# Tuning a minibinder against a methyltransferase

The target is a methyltransferase from the FCB group, or one domain of it.

Target sequence: MSTHPNPTGISNDGWKRVADDLTDAVRRVVAAIPEGTVATYGQIAEHVGIGPRQVGWALRHIPPGRQCPWHRVVNAQGRISEHGGEDRQRRLEAEGVEFDAHDRIDLEVFGLDLWEIDEGP

Starting binder: PTEEQFELYHSIFIAIVLRLDEVTDEEKDRFERIEERYLNGSEEEKEEIVEEMREFISYILEKYGIEADLN

Predicted starting complex, target first:
């Protein structure tokens, strides 16, 4: 019996674990975004080690019981996605995030530096 | 059972998309449409939709050279 449990194949339960582990990696980074700040898909992607479009896709497939504050995730232009946009904008404004006349968030003011998350207090 | 098969195929595709940046937007869109039909379908419709999903997942596995047991 091996003391190094390193399975040689992927069972049906193994596929669920892989899917959950990958989506949880994205969820945990997003959960660390503080109220009143935003992060871009690219920042999250760099932190997790996947692509920005993979991050977006992962966020759409997080199970309902494991929700995260993905309303704080914006594109590189400081815009939120069209899907669910009014609710997300309202939530961000309630947190003190401001949108300009072109519906953009100033990332220099409200953007998160993920280096600060890694270094933590 | 149909529900267990759906969960397997769903988990396989999630894992593939998150490990391979090469999965196309068309393929992701097709998966999401099948998923939506399954979740909204009657019990009779779900059996047909799961078979469609199996066929789609088989195509994805072969295209990307991935082995999985779909039975």
């Amino acid at each position: 019996m091996s003391t190094h449990p390193n399975p040689t194949g992927i069972s049906n339960d193994g596929w669920k674990r892989v899917a959950d582990d990958l989506t949880d990696a994205v969820r945990r980074v997003v959960a660390a975004i503080p109220e009143g700040t935003v992060a871009t898909y690219g920042q999250i992607a760099e932190h997790v080690g996947i692509g920005p479009r993979q991050v977006g896709w992962a966020l759409r497939h997080i199970p309902p019981g494991r929700q995260c504050p993905w309303h704080r995730v914006v594109n590189a232009q400081g815009r939120i996605s069209e899907h669910g946009g009014e609710d997300r904008q309202r939530r961000l404004e309630a947190e003190g995030v401001e949108f300009d006349a072109h519906d953009r968030i100033d990332l220099e003011v409200f953007g998160l530096d993920l280096w600060e998350i890694d270094e933590g207090p | 059972p149909t529900e267990e098969q759906f969960e397997l195929y769903h988990s396989i595709f999630i894992a593939i998309v998150l490990r391979l940046d090469e999965v196309t937007d068309e393929e992701k869109d097709r998966f999401e449409r099948i998923e939506e039909r399954y979740l909204n379908g009657s019990e009779e419709e779900k059996e047909e939709i799961v078979e469609e999903m199996r066929e789609f997942i088989s195509y994805i596995l072969e295209k990307y050279g991935i082995e999985a047991d779909l039975n």

Every structure and binding outcome here is a prediction, with no affinity measurement behind it.

## 1. F13K/E35Q

Q: The binder's first-helix Phe13 rests against target Trp57, and its second-helix Glu35 grazes target His61. With F13K/E35Q, is binding tightened or loosened?

A: Greatly loosened, the prediction says, with no reliable pose. Lysine probably replaces the aromatic contact poorly, though either change could contribute. The starting design remains the best so far, the incumbent.

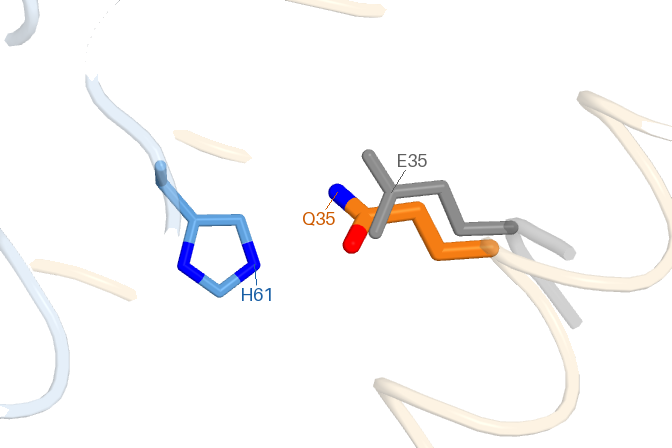
E35Q near target His61, laid onto the earlier pose, with the old side chain gray, the new orange and the target blue. In every panel, a dashed line is a polar contact in that particular model; the text counts only contacts that most of the models share.

## 2. I14T/K28M

Q: Binder Ile14 touches target Ala19, Trp57 and His61; binder Lys28 lies against Trp57, near the target's likewise positive Arg53. Does I14T/K28M leave binding unchanged?

A: No, predicted binding goes up, making this the incumbent. Thr14 hydrogen-bonds to Trp57, while Met28 meets Arg53 and Trp57 without charge repulsion. Either could explain the gain.

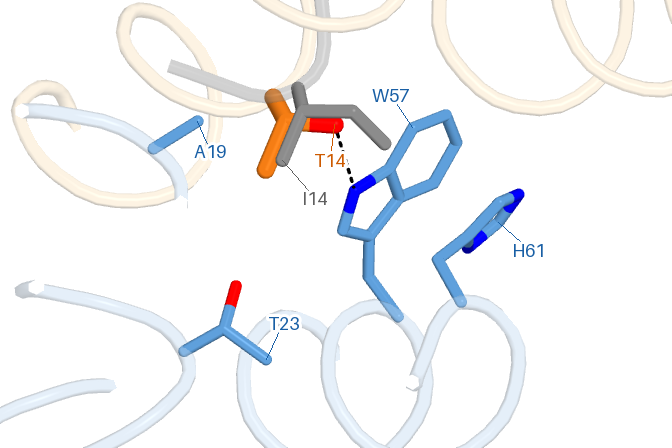
I14T among target Ala19, Thr23, Trp57 and His61.

## 3. D69N

Q: Binder Asp69, in the tail, just brushes target Asn12. Should D69N keep, gain or lose binding?

A: It is expected to keep it, and the incumbent stays. Asparagine makes the same faint contact, so the charge seems dispensable.

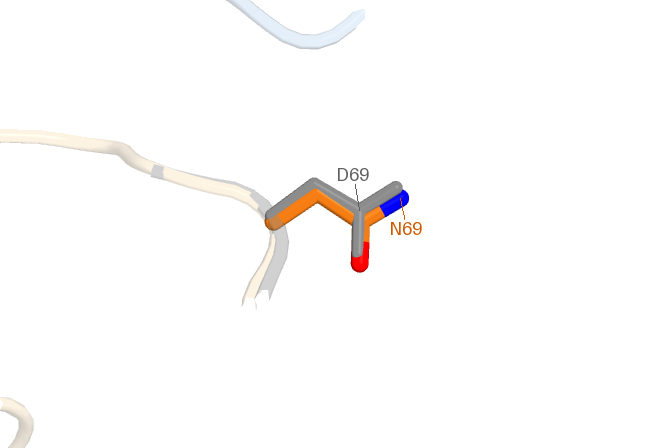
D69N, with no target residue close enough to draw.

## 4. T14S/V17F

Q: Binder Thr14 touches target Ala19 and bonds to Trp57; binder Val17 touches Trp57 and makes a backbone hydrogen bond with target Gln54. Does T14S/V17F outperform the incumbent?

A: No, it is predicted to underperform. Ser14 keeps the bond but leaves Ala19, Phe17 reaches target Arg53, and binder Leu18 loses target Ala58. The missing methyl or the added ring may upset the fit.

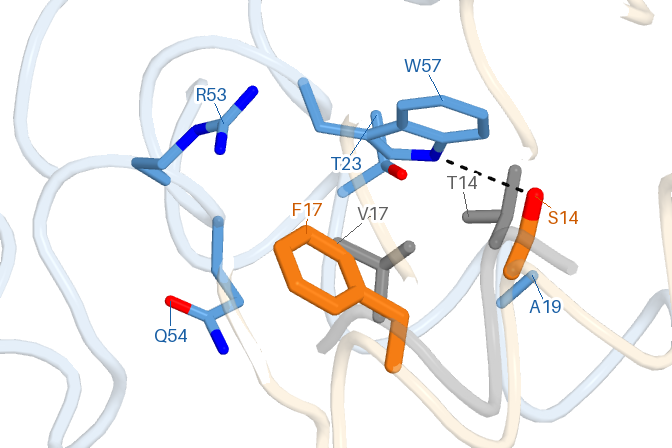
V17F and T14S near target Ala19, Arg53, Gln54 and Trp57.

## 5. I12W

Q: Binder Ile12 leans on target Trp15. With I12W, does binding tighten or loosen?

A: It loosens in the model. Trp12 still meets Trp15, but binder Leu8 and Ser11 no longer do, suggesting that the large ring crowds its neighbors out.

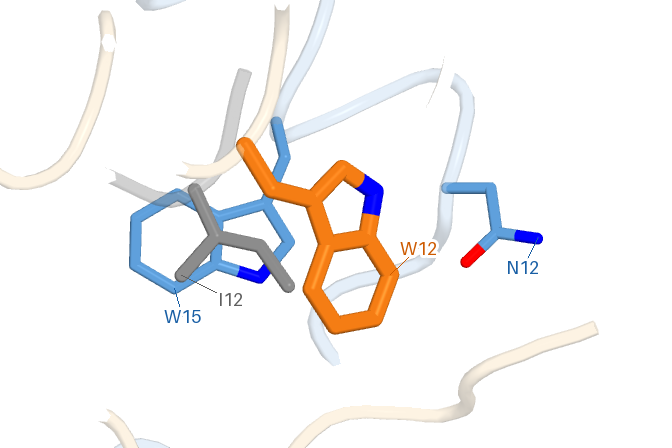
I12W beside target Asn12 and Trp15.

## 6. F13N

Q: Binder Phe13 sits against target Trp57. Does F13N leave binding unchanged?

A: No, predicted binding falls steeply, and no dependable pose emerges. This change stands alone, so Phe13 evidently matters, probably as a nonpolar surface that neither asparagine nor lysine supplies.

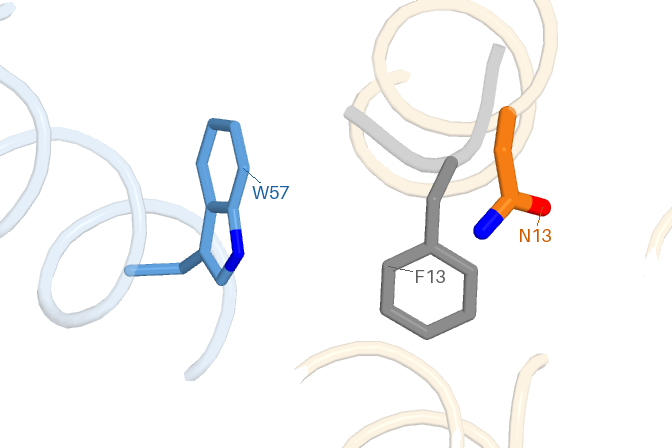
F13N beside target Trp57.

## 7. R19F

Q: Binder Arg19, late in the first helix, lies against target Leu22. Would you expect R19F to keep, gain or lose binding?

A: It is predicted to lose binding. Phe19 only skims Leu22, and binder Leu20 loses its backbone hydrogen bond with target Gln54. A rigid ring may fit less easily than a flexible chain.

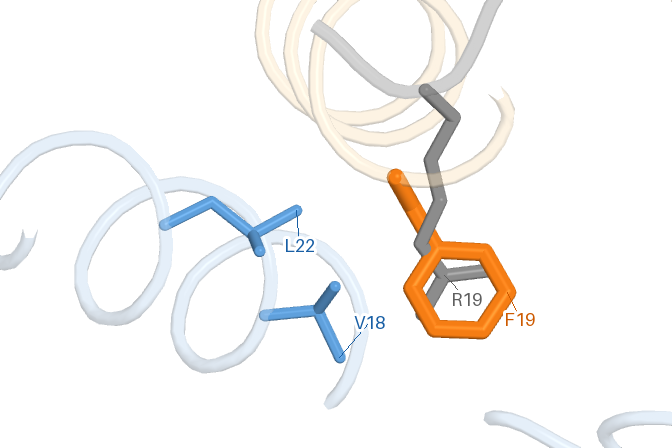
R19F near target Val18 and Leu22.

## 8. D69A

Q: Return to binder Asp69, at the fringe of target Asn12. Does D69A outperform the incumbent?

A: No, it underperforms in the prediction. The faint contact persists, while binder Leu8 loses target Trp15. Since asparagine was tolerated, the tail may prefer a small polar group, but the local contacts offer no explanation.

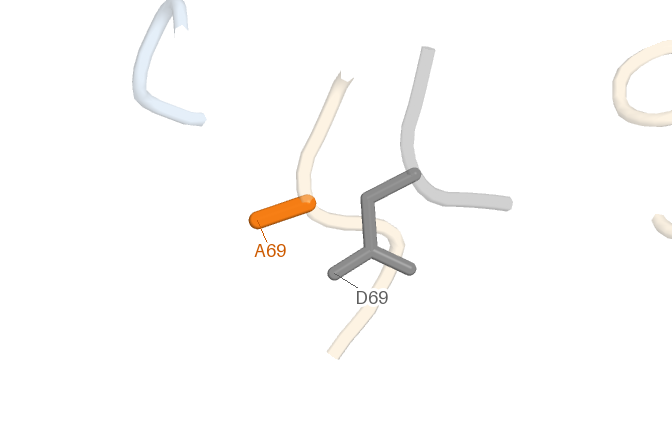
D69A, with no target residue within drawing range.

## 9. V50A

Q: Binder Val50, in the third helix, has no lasting contact with the target. With V50A, is binding tightened or loosened?

A: Tightened, by the look of the model, so this mutant becomes the incumbent. Ala50 makes no steady contact either, but binder Glu32 replaces Glu35 in hydrogen-bonding to target His61. The helices may settle differently, though the cause is unclear.

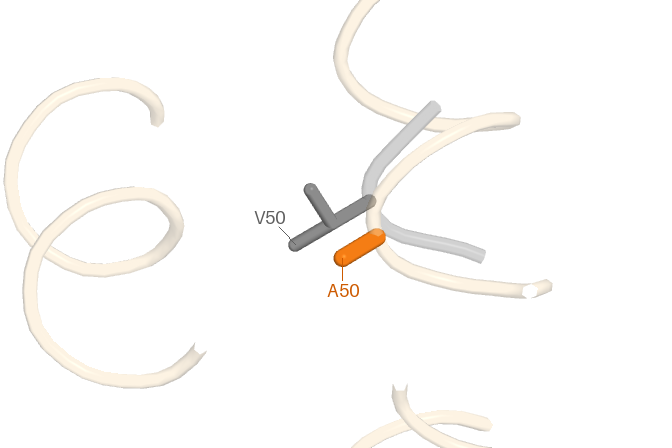
V50A, with no target residue near enough to show.

## 10. T14L/V17M

Q: Binder Thr14 sits by target Ala19, and binder Val17 by target Gln54 and Trp57. Does T14L/V17M leave binding unchanged?

A: No, computed binding drops sharply. Both new side chains touch Trp57, yet binder Leu18 loses target Ala58 and binder Glu32 its bond to target His61. Extra bulk may wedge the surfaces apart.

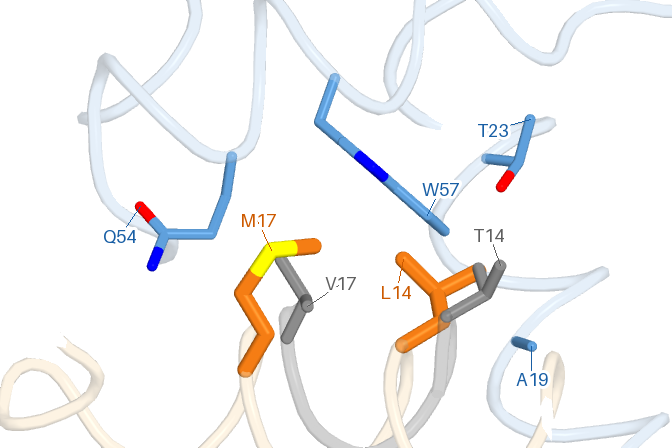
T14L and V17M among target Ala19, Thr23, Gln54 and Trp57.

## 11. I12F/L18V

Q: Binder Ile12 contacts target Trp15, while binder Leu18 nestles among target Leu22, Gln54 and Ala58. Is I12F/L18V likely to keep, gain or lose binding?

A: A large loss is predicted. Phe12 hardly reaches Trp15, and Val18 retains only Leu22. Valine seems too short to span the site, although the ring at 12 may share the blame.

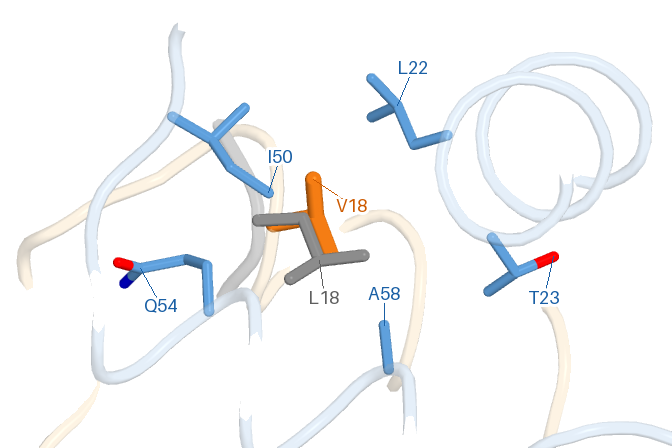
L18V near target Leu22, Ile50, Gln54 and Ala58.

## 12. H10A/L18G

Q: Binder His10 touches and hydrogen-bonds to target His61; binder Leu18 spans target Leu22, Gln54 and Ala58. Does H10A/L18G outperform the incumbent?

A: No, it is modelled as weaker. Ala10 lets go of the target, and Gly18 makes only glancing contacts. Both losses plausibly hurt, and glycine also tends to destabilize helices.

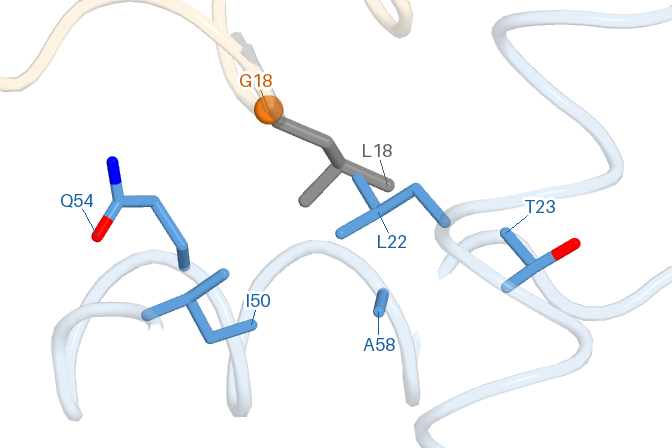
L18G near target Leu22, Ile50, Gln54 and Ala58.

## 13. R19M

Q: Back to binder Arg19, against target Leu22. With R19M, does binding tighten or loosen?

A: It is predicted to tighten, giving a new incumbent. Met19 lightly brushes target Trp15, Val18, Leu22 and Gln54, and binder Leu18 gains a backbone hydrogen bond with Gln54. Phenylalanine also removed the charge, so flexibility probably matters on this largely nonpolar patch.

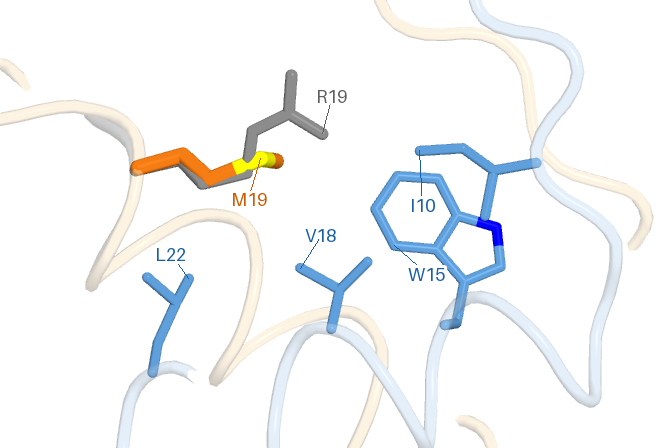
R19M near target Ile10, Trp15, Val18 and Leu22.

## 14. E32I

Q: Binder Glu32 touches target Trp57, forms a salt bridge with target Arg60 and hydrogen-bonds to target His61. Does E32I leave binding unchanged?

A: No, predicted binding goes down. Ile32 rests against Trp57 and Arg60 but can make neither polar link, which likely explains the loss.

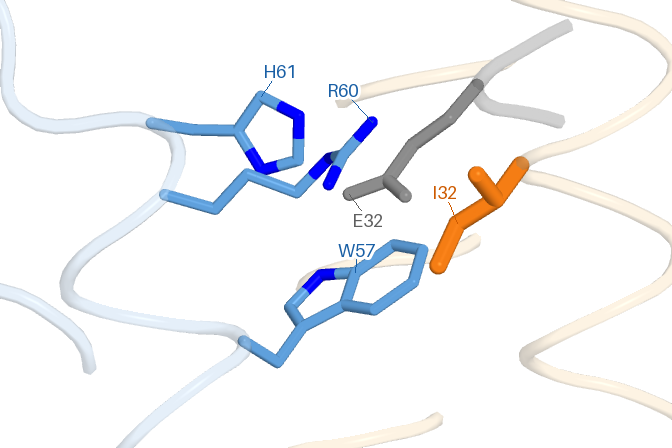
E32I beside target Trp57, Arg60 and His61.

## 15. T14I/I66M

Q: Binder Thr14 touches target Ala19 and bonds to Trp57; binder Ile66, in the tail, touches target Trp15. Will T14I/I66M keep, gain or lose binding?

A: It is expected to lose binding. Met66 stays on Trp15. Ile14 gives up the hydrogen bond and reaches target His61, which binder His10 abandons. That suggests threonine fits better, though Met66 may also contribute.

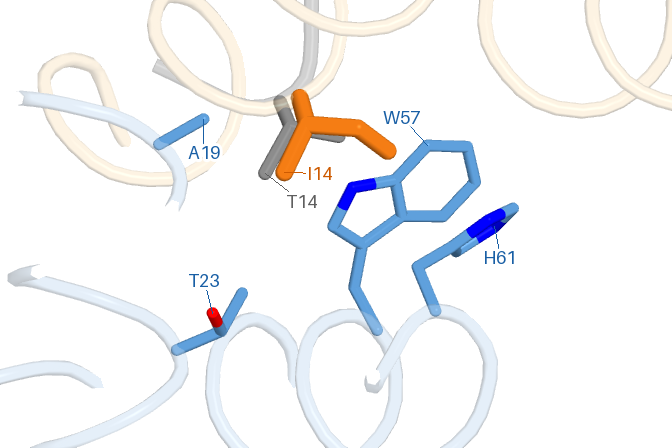
T14I among target Ala19, Thr23, Trp57 and His61.

## 16. T14Y/D69Y

Q: Binder Thr14 lies between target Ala19 and Trp57, and binder Asp69 grazes target Asn12. Does T14Y/D69Y outperform the incumbent?

A: No, it is predicted to fall far short. Tyr14 hydrogen-bonds to target Asp20, Thr23 and the Ala19 backbone, and Tyr69 settles against Asn12. But the binder shifts, pulling its Ile12 off target Trp15 and its Ala15 off target Val18 and Ala19. The new bonds apparently cannot repay the disrupted fit.

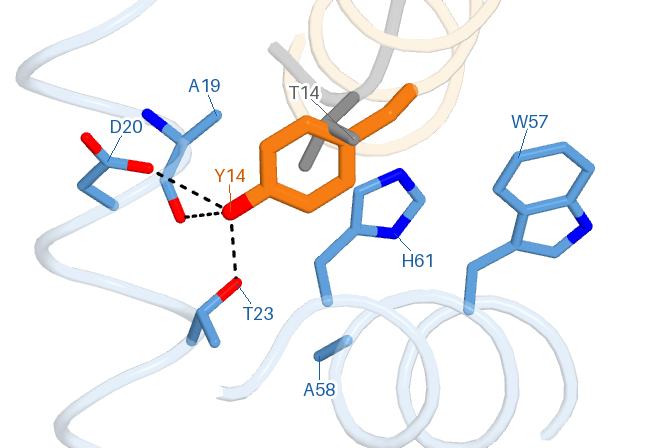
T14Y among target Ala19, Asp20, Thr23, Trp57 and His61.

## 17. S11D/E67M

Q: Binder Ser11 contacts target Trp15 and Lys16, while binder Glu67 skims target Asn6, Thr8 and Trp15. With S11D/E67M, is binding tightened or loosened?

A: Seemingly neither, in the prediction, so the incumbent stays. Asp11 keeps the same partners without a salt bridge to Lys16, and Met67 remains peripheral, which may explain the tie.

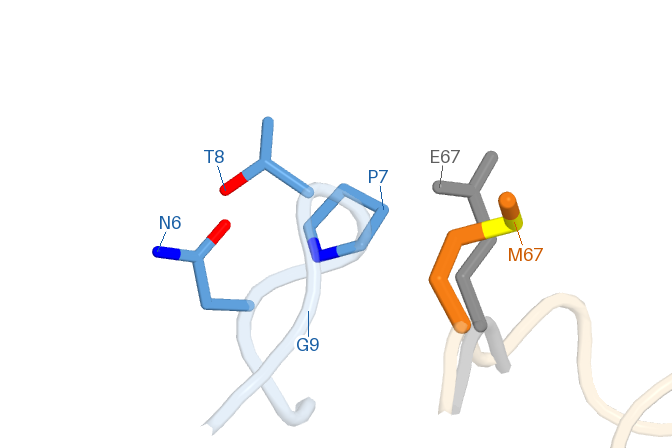
E67M near target Asn6, Pro7, Thr8 and Gly9.

## What this target wants

The best design carries I14T/K28M/V50A/R19M and is predicted to bind far better than the start, with a confidently modelled interface.

Final binder: PTEEQFELYHSIFTAIVLMLDEVTDEEMDRFERIEERYLNGSEEEKEEIAEEMREFISYILEKYGIEADLN

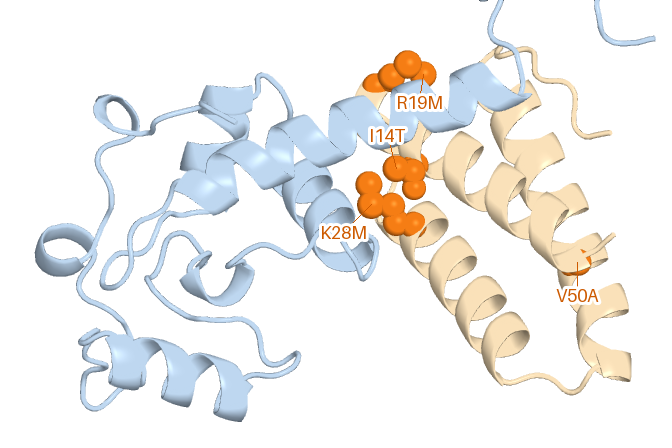
The final complex, with the target pale blue, the binder pale orange and the changed side chains as orange spheres.

The predictions favor a close, mostly nonpolar fit around two target tryptophans. Trp57 is met by the binder's Phe13, Val17, Met28 and Phe31, along with the small, hydrogen-bonding Thr14. Trp15 is met by the binder's Ile12, Ala15, Ile66 and Ala68. Binder Leu18 spans target Leu22, Gln54 and Ala58, with flexible methionine favored next door at 19. Away from the interface, alanine is preferred to valine at 50.

At the polar rim, the models favor keeping binder Glu32 for target Arg60 and His61, binder His10 for His61, and binder Asp25 for target Arg53.

They disfavor a polar residue at binder position 13, rings at 12 or 19, isoleucine at 32 and alanine at 69. Mutants that enlarge 14 or 17, shorten 18, or retain lysine at 28 also fare worse, though that evidence comes from paired changes.